The target was a PEBP family protein, with this sequence: MSLDRPEHPDPYSLLPQVPSLQVTSESFSDGDALPDAQVFDDWGMTGGNTSPQLSWSGAPEGTTSYIVTCFDPDAPTPSGWWHWLLVGLPADTTSLPAGAGSGTDLPEGAFQVRNDFGNKRYDGAAPPAGDGPHRYMFAVQAIGGEPLGLDDSASAAATMGTAVGQILARGVITATFEVPAS

Its binding site consisted mostly of loops, offering acidic side chains, exposed backbone and some tryptophan and proline rings. The binder was a 124-residue nanobody, numbered sequentially here rather than by an antibody scheme, and it started as: EVQLVESGGGVVQPGGSLRLSCAASGFTVSQVKMYWYRQAAGIERELIASISGRGTTEYVDSVKGRFTISRDNSENTMYLQMNSLRAEDTGLYYCTARRRDPSSRNYFRITEYWGQGTLVTVSS

The two are predicted to dock like this:
Amino acid sequence: MSLDRPEHPDPYSLLPQVPSLQVTSESFSDGDALPDAQVFDDWGMTGGNTSPQLSWSGAPEGTTSYIVTCFDPDAPTPSGWWHWLLVGLPADTTSLPAGAGSGTDLPEGAFQVRNDFGNKRYDGAAPPAGDGPHRYMFAVQAIGGEPLGLDDSASAAATMGTAVGQILARGVITATFEVPAS
Amino acid sequence: EVQLVESGGGVVQPGGSLRLSCAASGFTVSQVKMYWYRQAAGIERELIASISGRGTTEYVDSVKGRFTISRDNSENTMYLQMNSLRAEDTGLYYCTARRRDPSSRNYFRITEYWGQGTLVTVSS
Repeated sequence: MSLDRPEHPDPYSLLPQVPSLQVTSESFSDGDALPDAQVFDDWGMTGGNTSPQLSWSGAPEGTTSYIVTCFDPDAPTPSGWWHWLLVGLPADTTSLPAGAGSGTDLPEGAFQVRNDFGNKRYDGAAPPAGDGPHRYMFAVQAIGGEPLGLDDSASAAATMGTAVGQILARGVITATFEVPAS
Repeated sequence: EVQLVESGGGVVQPGGSLRLSCAASGFTVSQVKMYWYRQAAGIERELIASISGRGTTEYVDSVKGRFTISRDNSENTMYLQMNSLRAEDTGLYYCTARRRDPSSRNYFRITEYWGQGTLVTVSS
């Protein structure tokens, strides 16, 4: 079904502008349909529920850590839908393998914040049937300055709000997914 | 209408085996993620195993290597094979599934379907 509502603006265009990181994925190209491996595996969805492979470059000098997220701005809520928030990746990190968002085997010092499904992991795309394509925006954000002081008890909004003034650069790769009207 | 009916519970000695069944109607078991939960007296239900629509299985540590979740599409039935049973496995065992309302304007509405439970007693 369609909820007949305006398209959400690019959420990163609404934040302070920062230099770009180059982000690529072995799982998909920017603008592609989201692969089935990245689709949710519950609520009637039959995807693989596996975070995509990500690679990045171009982090500014002064980068002390990275945050990696997946955000759906097209979800019918005033505040979108957070699918993944991975915080505290070491400064020498330049890639994540597919499945890094599983909730196990994180790099030392890294942790995942509860997503909007309620889990400290990646959970895949599950847009409503007939709502058209949703954007799944995977962001890699280079963080500088002092440690953020976060742990895995923070909300998604508190995490990103705490980080916003310390983001040195951002790269975003986007895939789309829709469930056809029945 | 979705219905789930568990069976196969009983009394068994430690070290024994049981095979639980969860007969489903109103959906095809190979299309949805399904779960086994158990509830011991006086505590909350706990997840013990799941099988995704793609057949990926997951288990909690306390049952890994002893329990196997599977399904039979011709019988539209999910199973839990329980081997090497222990006293702490005693409880009421439930199967469950979740569905989003496919036609709903309330797309976050998730309905949980539960069976009535089947009792497993492990005692010497």

All structures and binding outcomes were computed, not measured.

At the start, binder K33, Y35 and R98 surrounded target D41 and D42, and binder R54 paired with target D36. In CDR3, R100 hydrogen-bonded to the target backbone, while Y107, F108 and I110 rested against the target's rings.

Step 1 changed S to N at position 52 and R to G at position 105, and under these substitutions the predicted interface became stronger. In CDR2, serine had only grazed target D41, whereas the longer asparagine lay against it and made a hydrogen bond. In CDR3, glycine gave up arginine's contact with target M1. The new bond was a plausible cause, though this step did not separate the two. Both entered the working design.

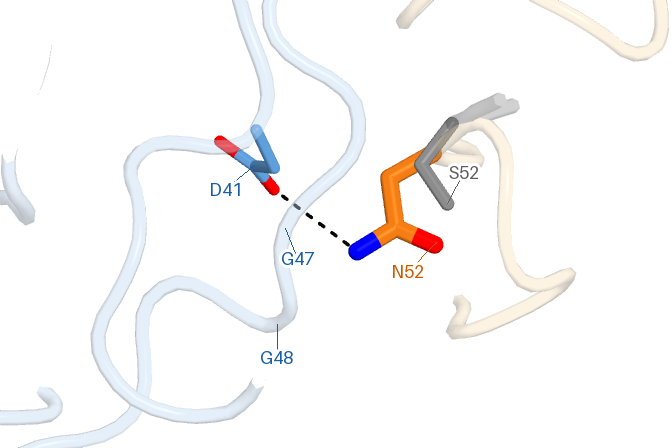
S to N at position 52, with the old side chain gray, the new one orange, and target D41, G47 and G48 blue. These views use one predicted model apiece and draw its polar contacts as dashes; the text goes by what most predictions agree on, which may be fewer bonds.

Step 2 made R to K at position 99 and R to F at position 100, and binding was expected to be far poorer. Lysine lost faint contacts with target W43 and G44. Phenylalanine, whose ring has no hydrogen-bond donor, lost the bonds to the backbone of target A126 and P127, probably the greater cost. Neither CDR3 substitution was kept.

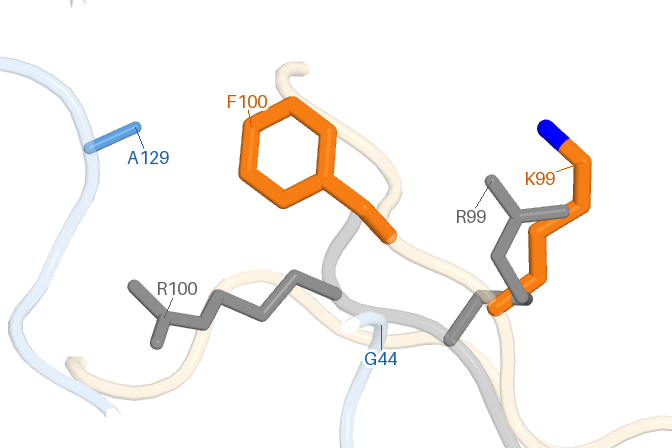
R to K at position 99 and R to F at position 100 near target G44 and A129, with the old binder overlaid on the new pose.

Once Y became P at position 107 in step 3, the nanobody was predicted to bind more tightly. Tyrosine had touched target P76, P127 and P128 and hydrogen-bonded to the A126 backbone, while proline kept only P128. The contacts did not explain the gain, though proline may have stiffened CDR3 in a useful shape. It was carried forward.

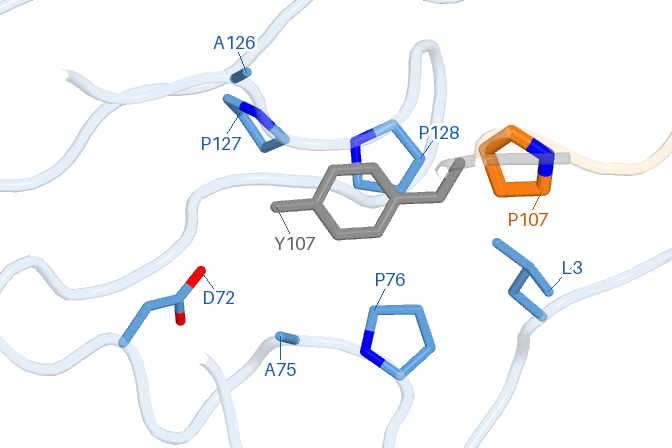
Y to P at position 107, with target P76, A126, P127 and P128.

Step 4 combined N to Y at position 52 with F to D at position 108, and the modelled interface became far weaker. No reliable bound arrangement emerged, so new contacts could not be read. Tyrosine may have crowded the space by target D41, and aspartate put a charge where phenylalanine had met the nonpolar rings of target P76 and W81. Both were dropped.

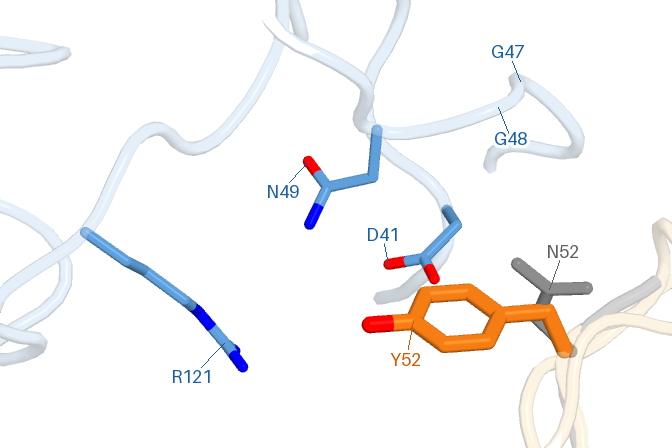
N to Y at position 52, overlaid on the earlier design's pose near target D41, N49 and R121.

With G to A at position 53 and R to K at position 54 in step 5, binding was expected to be better. Alanine's methyl group gave CDR2 a contact with target T46, and lysine preserved the salt bridge to target D36 and the fit against G47 and G48. Elsewhere, binder K33 no longer sat near the like charge of target R121, though binder R100 lost a backbone bond to target W43. The pair was kept, with neither separately credited.

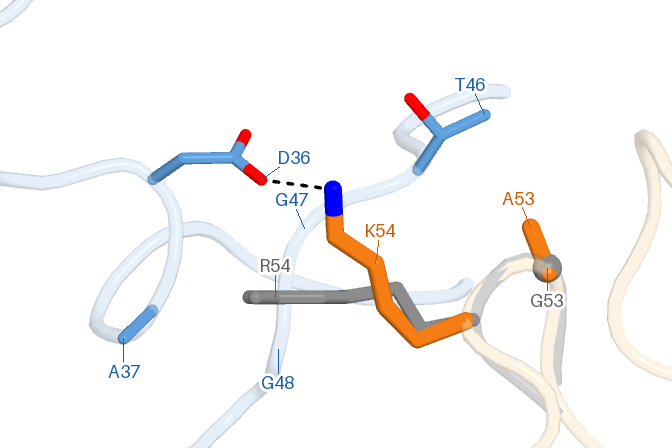
G to A at position 53 and R to K at position 54, with target D36, T46, G47 and G48.

After step 6, R to S at position 98 and I to M at position 110, the nanobody was predicted to bind far more loosely. Short, neutral serine could not replace arginine's salt bridge to target D42, while methionine still met target W43 as isoleucine had. The lost charge pair seemed the likelier cause, and the working design stood.

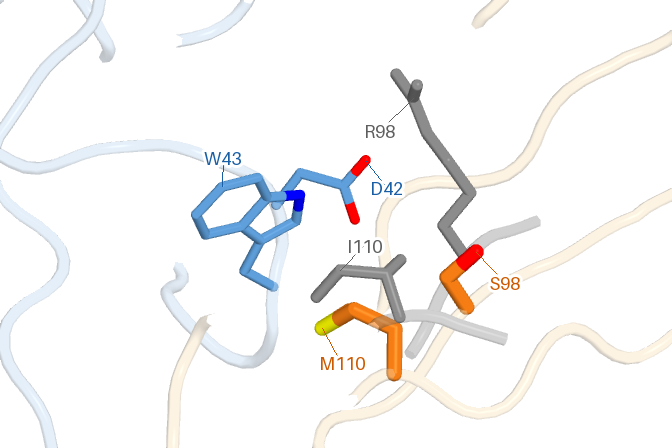
R to S at position 98 and I to M at position 110, with target D42 and W43.

Under step 7, K to R at position 33 and R to P at position 100, the computed interface became far weaker. In CDR1, arginine reproduced lysine's contacts with target D41 and D42, salt bridge included. Proline lost the hydrogen bond to the target A126 backbone and merely brushed W43. Suspicion again fell on losing binder R100, and both were discarded.

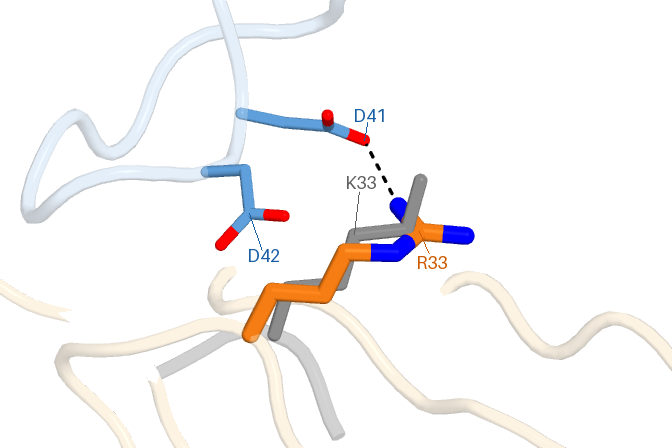
K to R at position 33, with target D41 and D42.

Step 8 reverted G to R at position 105, and expected binding was comparable. Arginine restored a fuller contact with target M1, to no evident benefit. This suggested that binder N52 had supplied the gain in step 1, although the background had since changed. Glycine stayed.

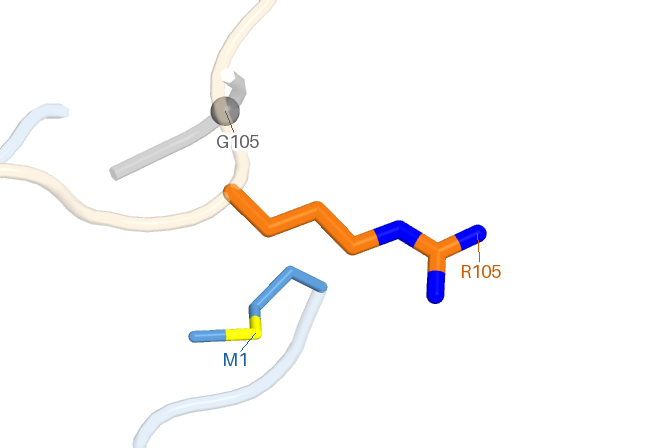
G to R at position 105, with target M1.

Once E became R at position 58 in step 9, the nanobody was predicted to bind about as before. A salt bridge from CDR2 to target R121 turned into two neighbouring positive charges, so the contacts did not explain the tolerance. Perhaps water screened this pair. The working design retained glutamate.

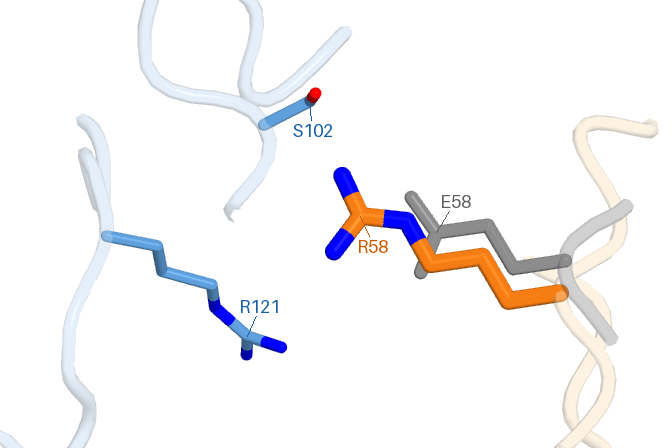
E to R at position 58, with target S102 and R121.

Step 10 paired K to R at position 54 with N to W at position 106, and the predicted interface became far weaker. Arginine kept lysine's contacts. Asparagine had hardly reached target M1, whereas tryptophan lay against target L3 and P76, and binder R100 stopped resting on target W43. The bulky ring may have displaced CDR3. Neither was adopted.

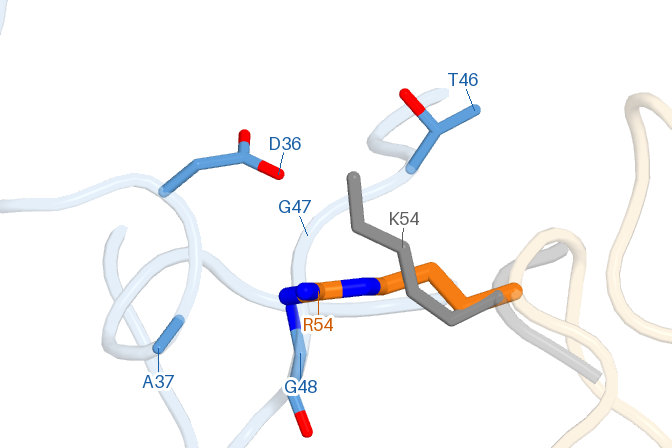
K to R at position 54, with target D36, G47 and G48.

With N to S at position 52 and I to A at position 110 in step 11, binding was expected to be much poorer. Serine lost the hydrogen bond to target D41, and alanine still touched target W43 but had less nonpolar surface to offer. Target R121 also lost its salt bridge to binder E58 and lay near binder K33. Either substitution could have contributed, and both were dropped.

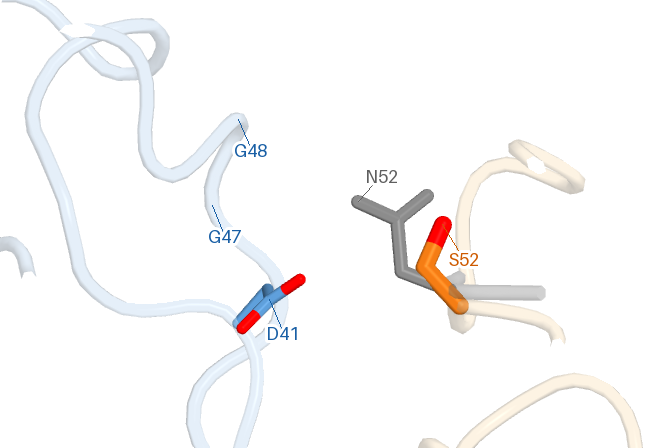
N to S at position 52, with target D41, G47 and G48.

After V to L at position 32 in step 12, the nanobody bound more tightly in the model. Valine had made no consistent target contact from CDR1, and the longer leucine just reached target G44. Binder R100 also regained its backbone hydrogen bond with target W43, so the benefit may have been indirect, through better seating of the loops. Leucine joined the working design.

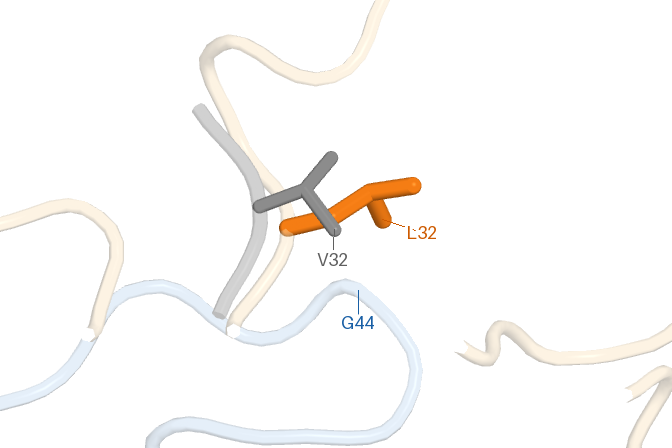
V to L at position 32, with target G44.

Under step 13, R to Q at position 100 and F to G at position 108, the computed interface became weaker. Glutamine kept the backbone bond to target W43 but lost the packing against it and the bonds to target A126 and P127. Glycine gave up target P76 and W81. Either loss might have mattered, and neither substitution was kept.

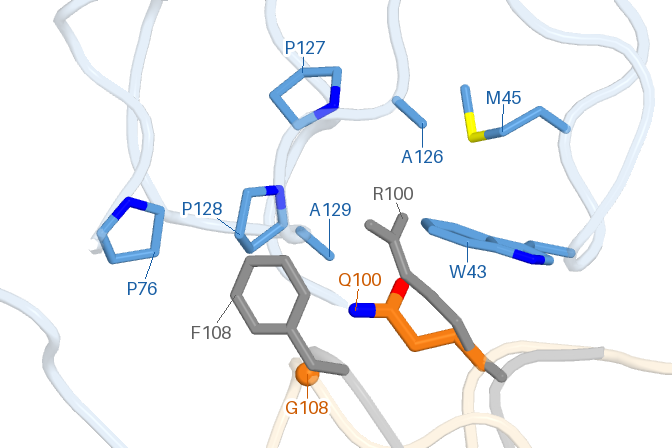
R to Q at position 100 and F to G at position 108, with target W43, P76, A126 and P127.

Step 14 made K to R at position 54 and F to G at position 108, and binding was expected to be comparable. Arginine lost the salt bridge to target D36 but added a bond to the G47 backbone, while glycine again left target P76 and W81. Unless arginine compensated, the phenyl ring was dispensable, which pointed to position 100 in step 13. The working design was unchanged.

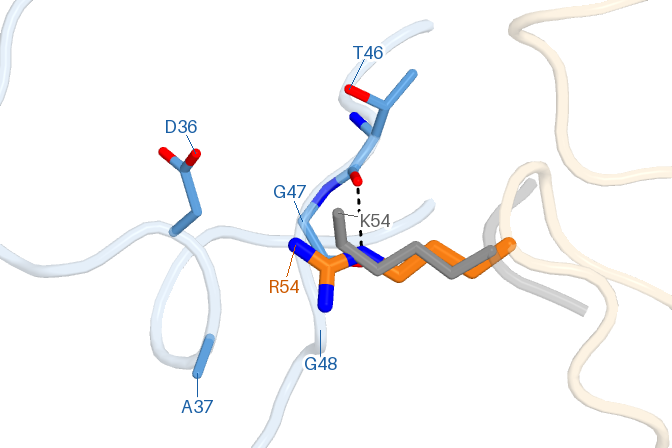
K to R at position 54, with target D36, T46 and G47.

Once I became F at position 110 in step 15, the nanobody was predicted to bind more loosely. Both side chains met target W43, but binder F108 now touched W43 too and left target P76. The larger, flat ring probably fitted less well and rearranged its neighbours, so isoleucine stayed.

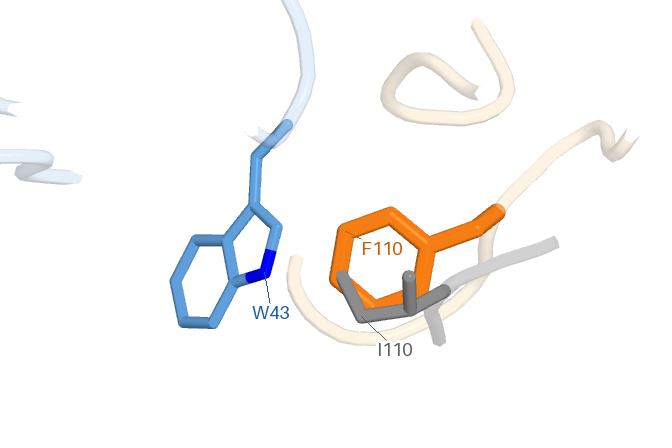
I to F at position 110, with target W43.

The best design overall came from step 12 and carried L32, N52, A53, K54, G105 and P107. It had a confidently modelled interface and was predicted to bind far better than the start. Its sequence was: EVQLVESGGGVVQPGGSLRLSCAASGFTVSQLKMYWYRQAAGIERELIASINAKGTTEYVDSVKGRFTISRDNSENTMYLQMNSLRAEDTGLYYCTARRRDPSSGNPFRITEYWGQGTLVTVSS

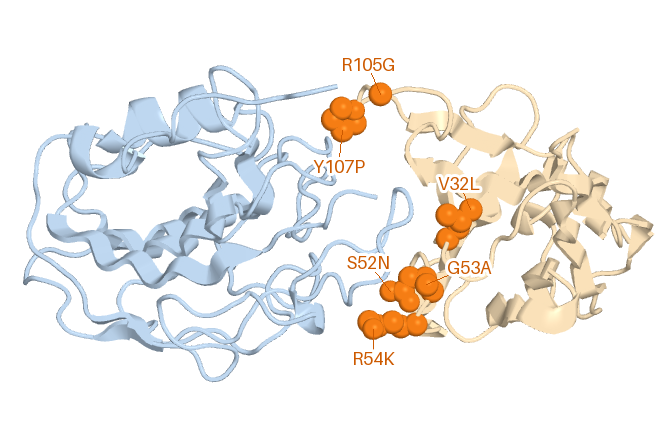
The final complex, with the target pale blue, the binder pale orange and side chains that differ from the start as orange spheres.

The predictions favored a binder that met target D41 and D42 with positive charges at positions 33 and 98 and hydrogen-bond donors at 35 and 52, although position 35 was never varied. They favored arginine at 100 to reach the backbone of target A126 and P127: every variant lacking it fared worse, though each carried a second substitution. Single substitutions supported leucine at 32, proline at 107 and isoleucine over phenylalanine at 110, beside target W43. Binder A53 and K54 were favored as a pair, while positions 58, 105 and possibly 108 were more forgiving.

The changes to avoid, on the evidence of paired substitutions, were removing binder R98 or R100, shrinking or greatly enlarging N52, trimming I110, and placing tryptophan at 106 or a negative charge at 108.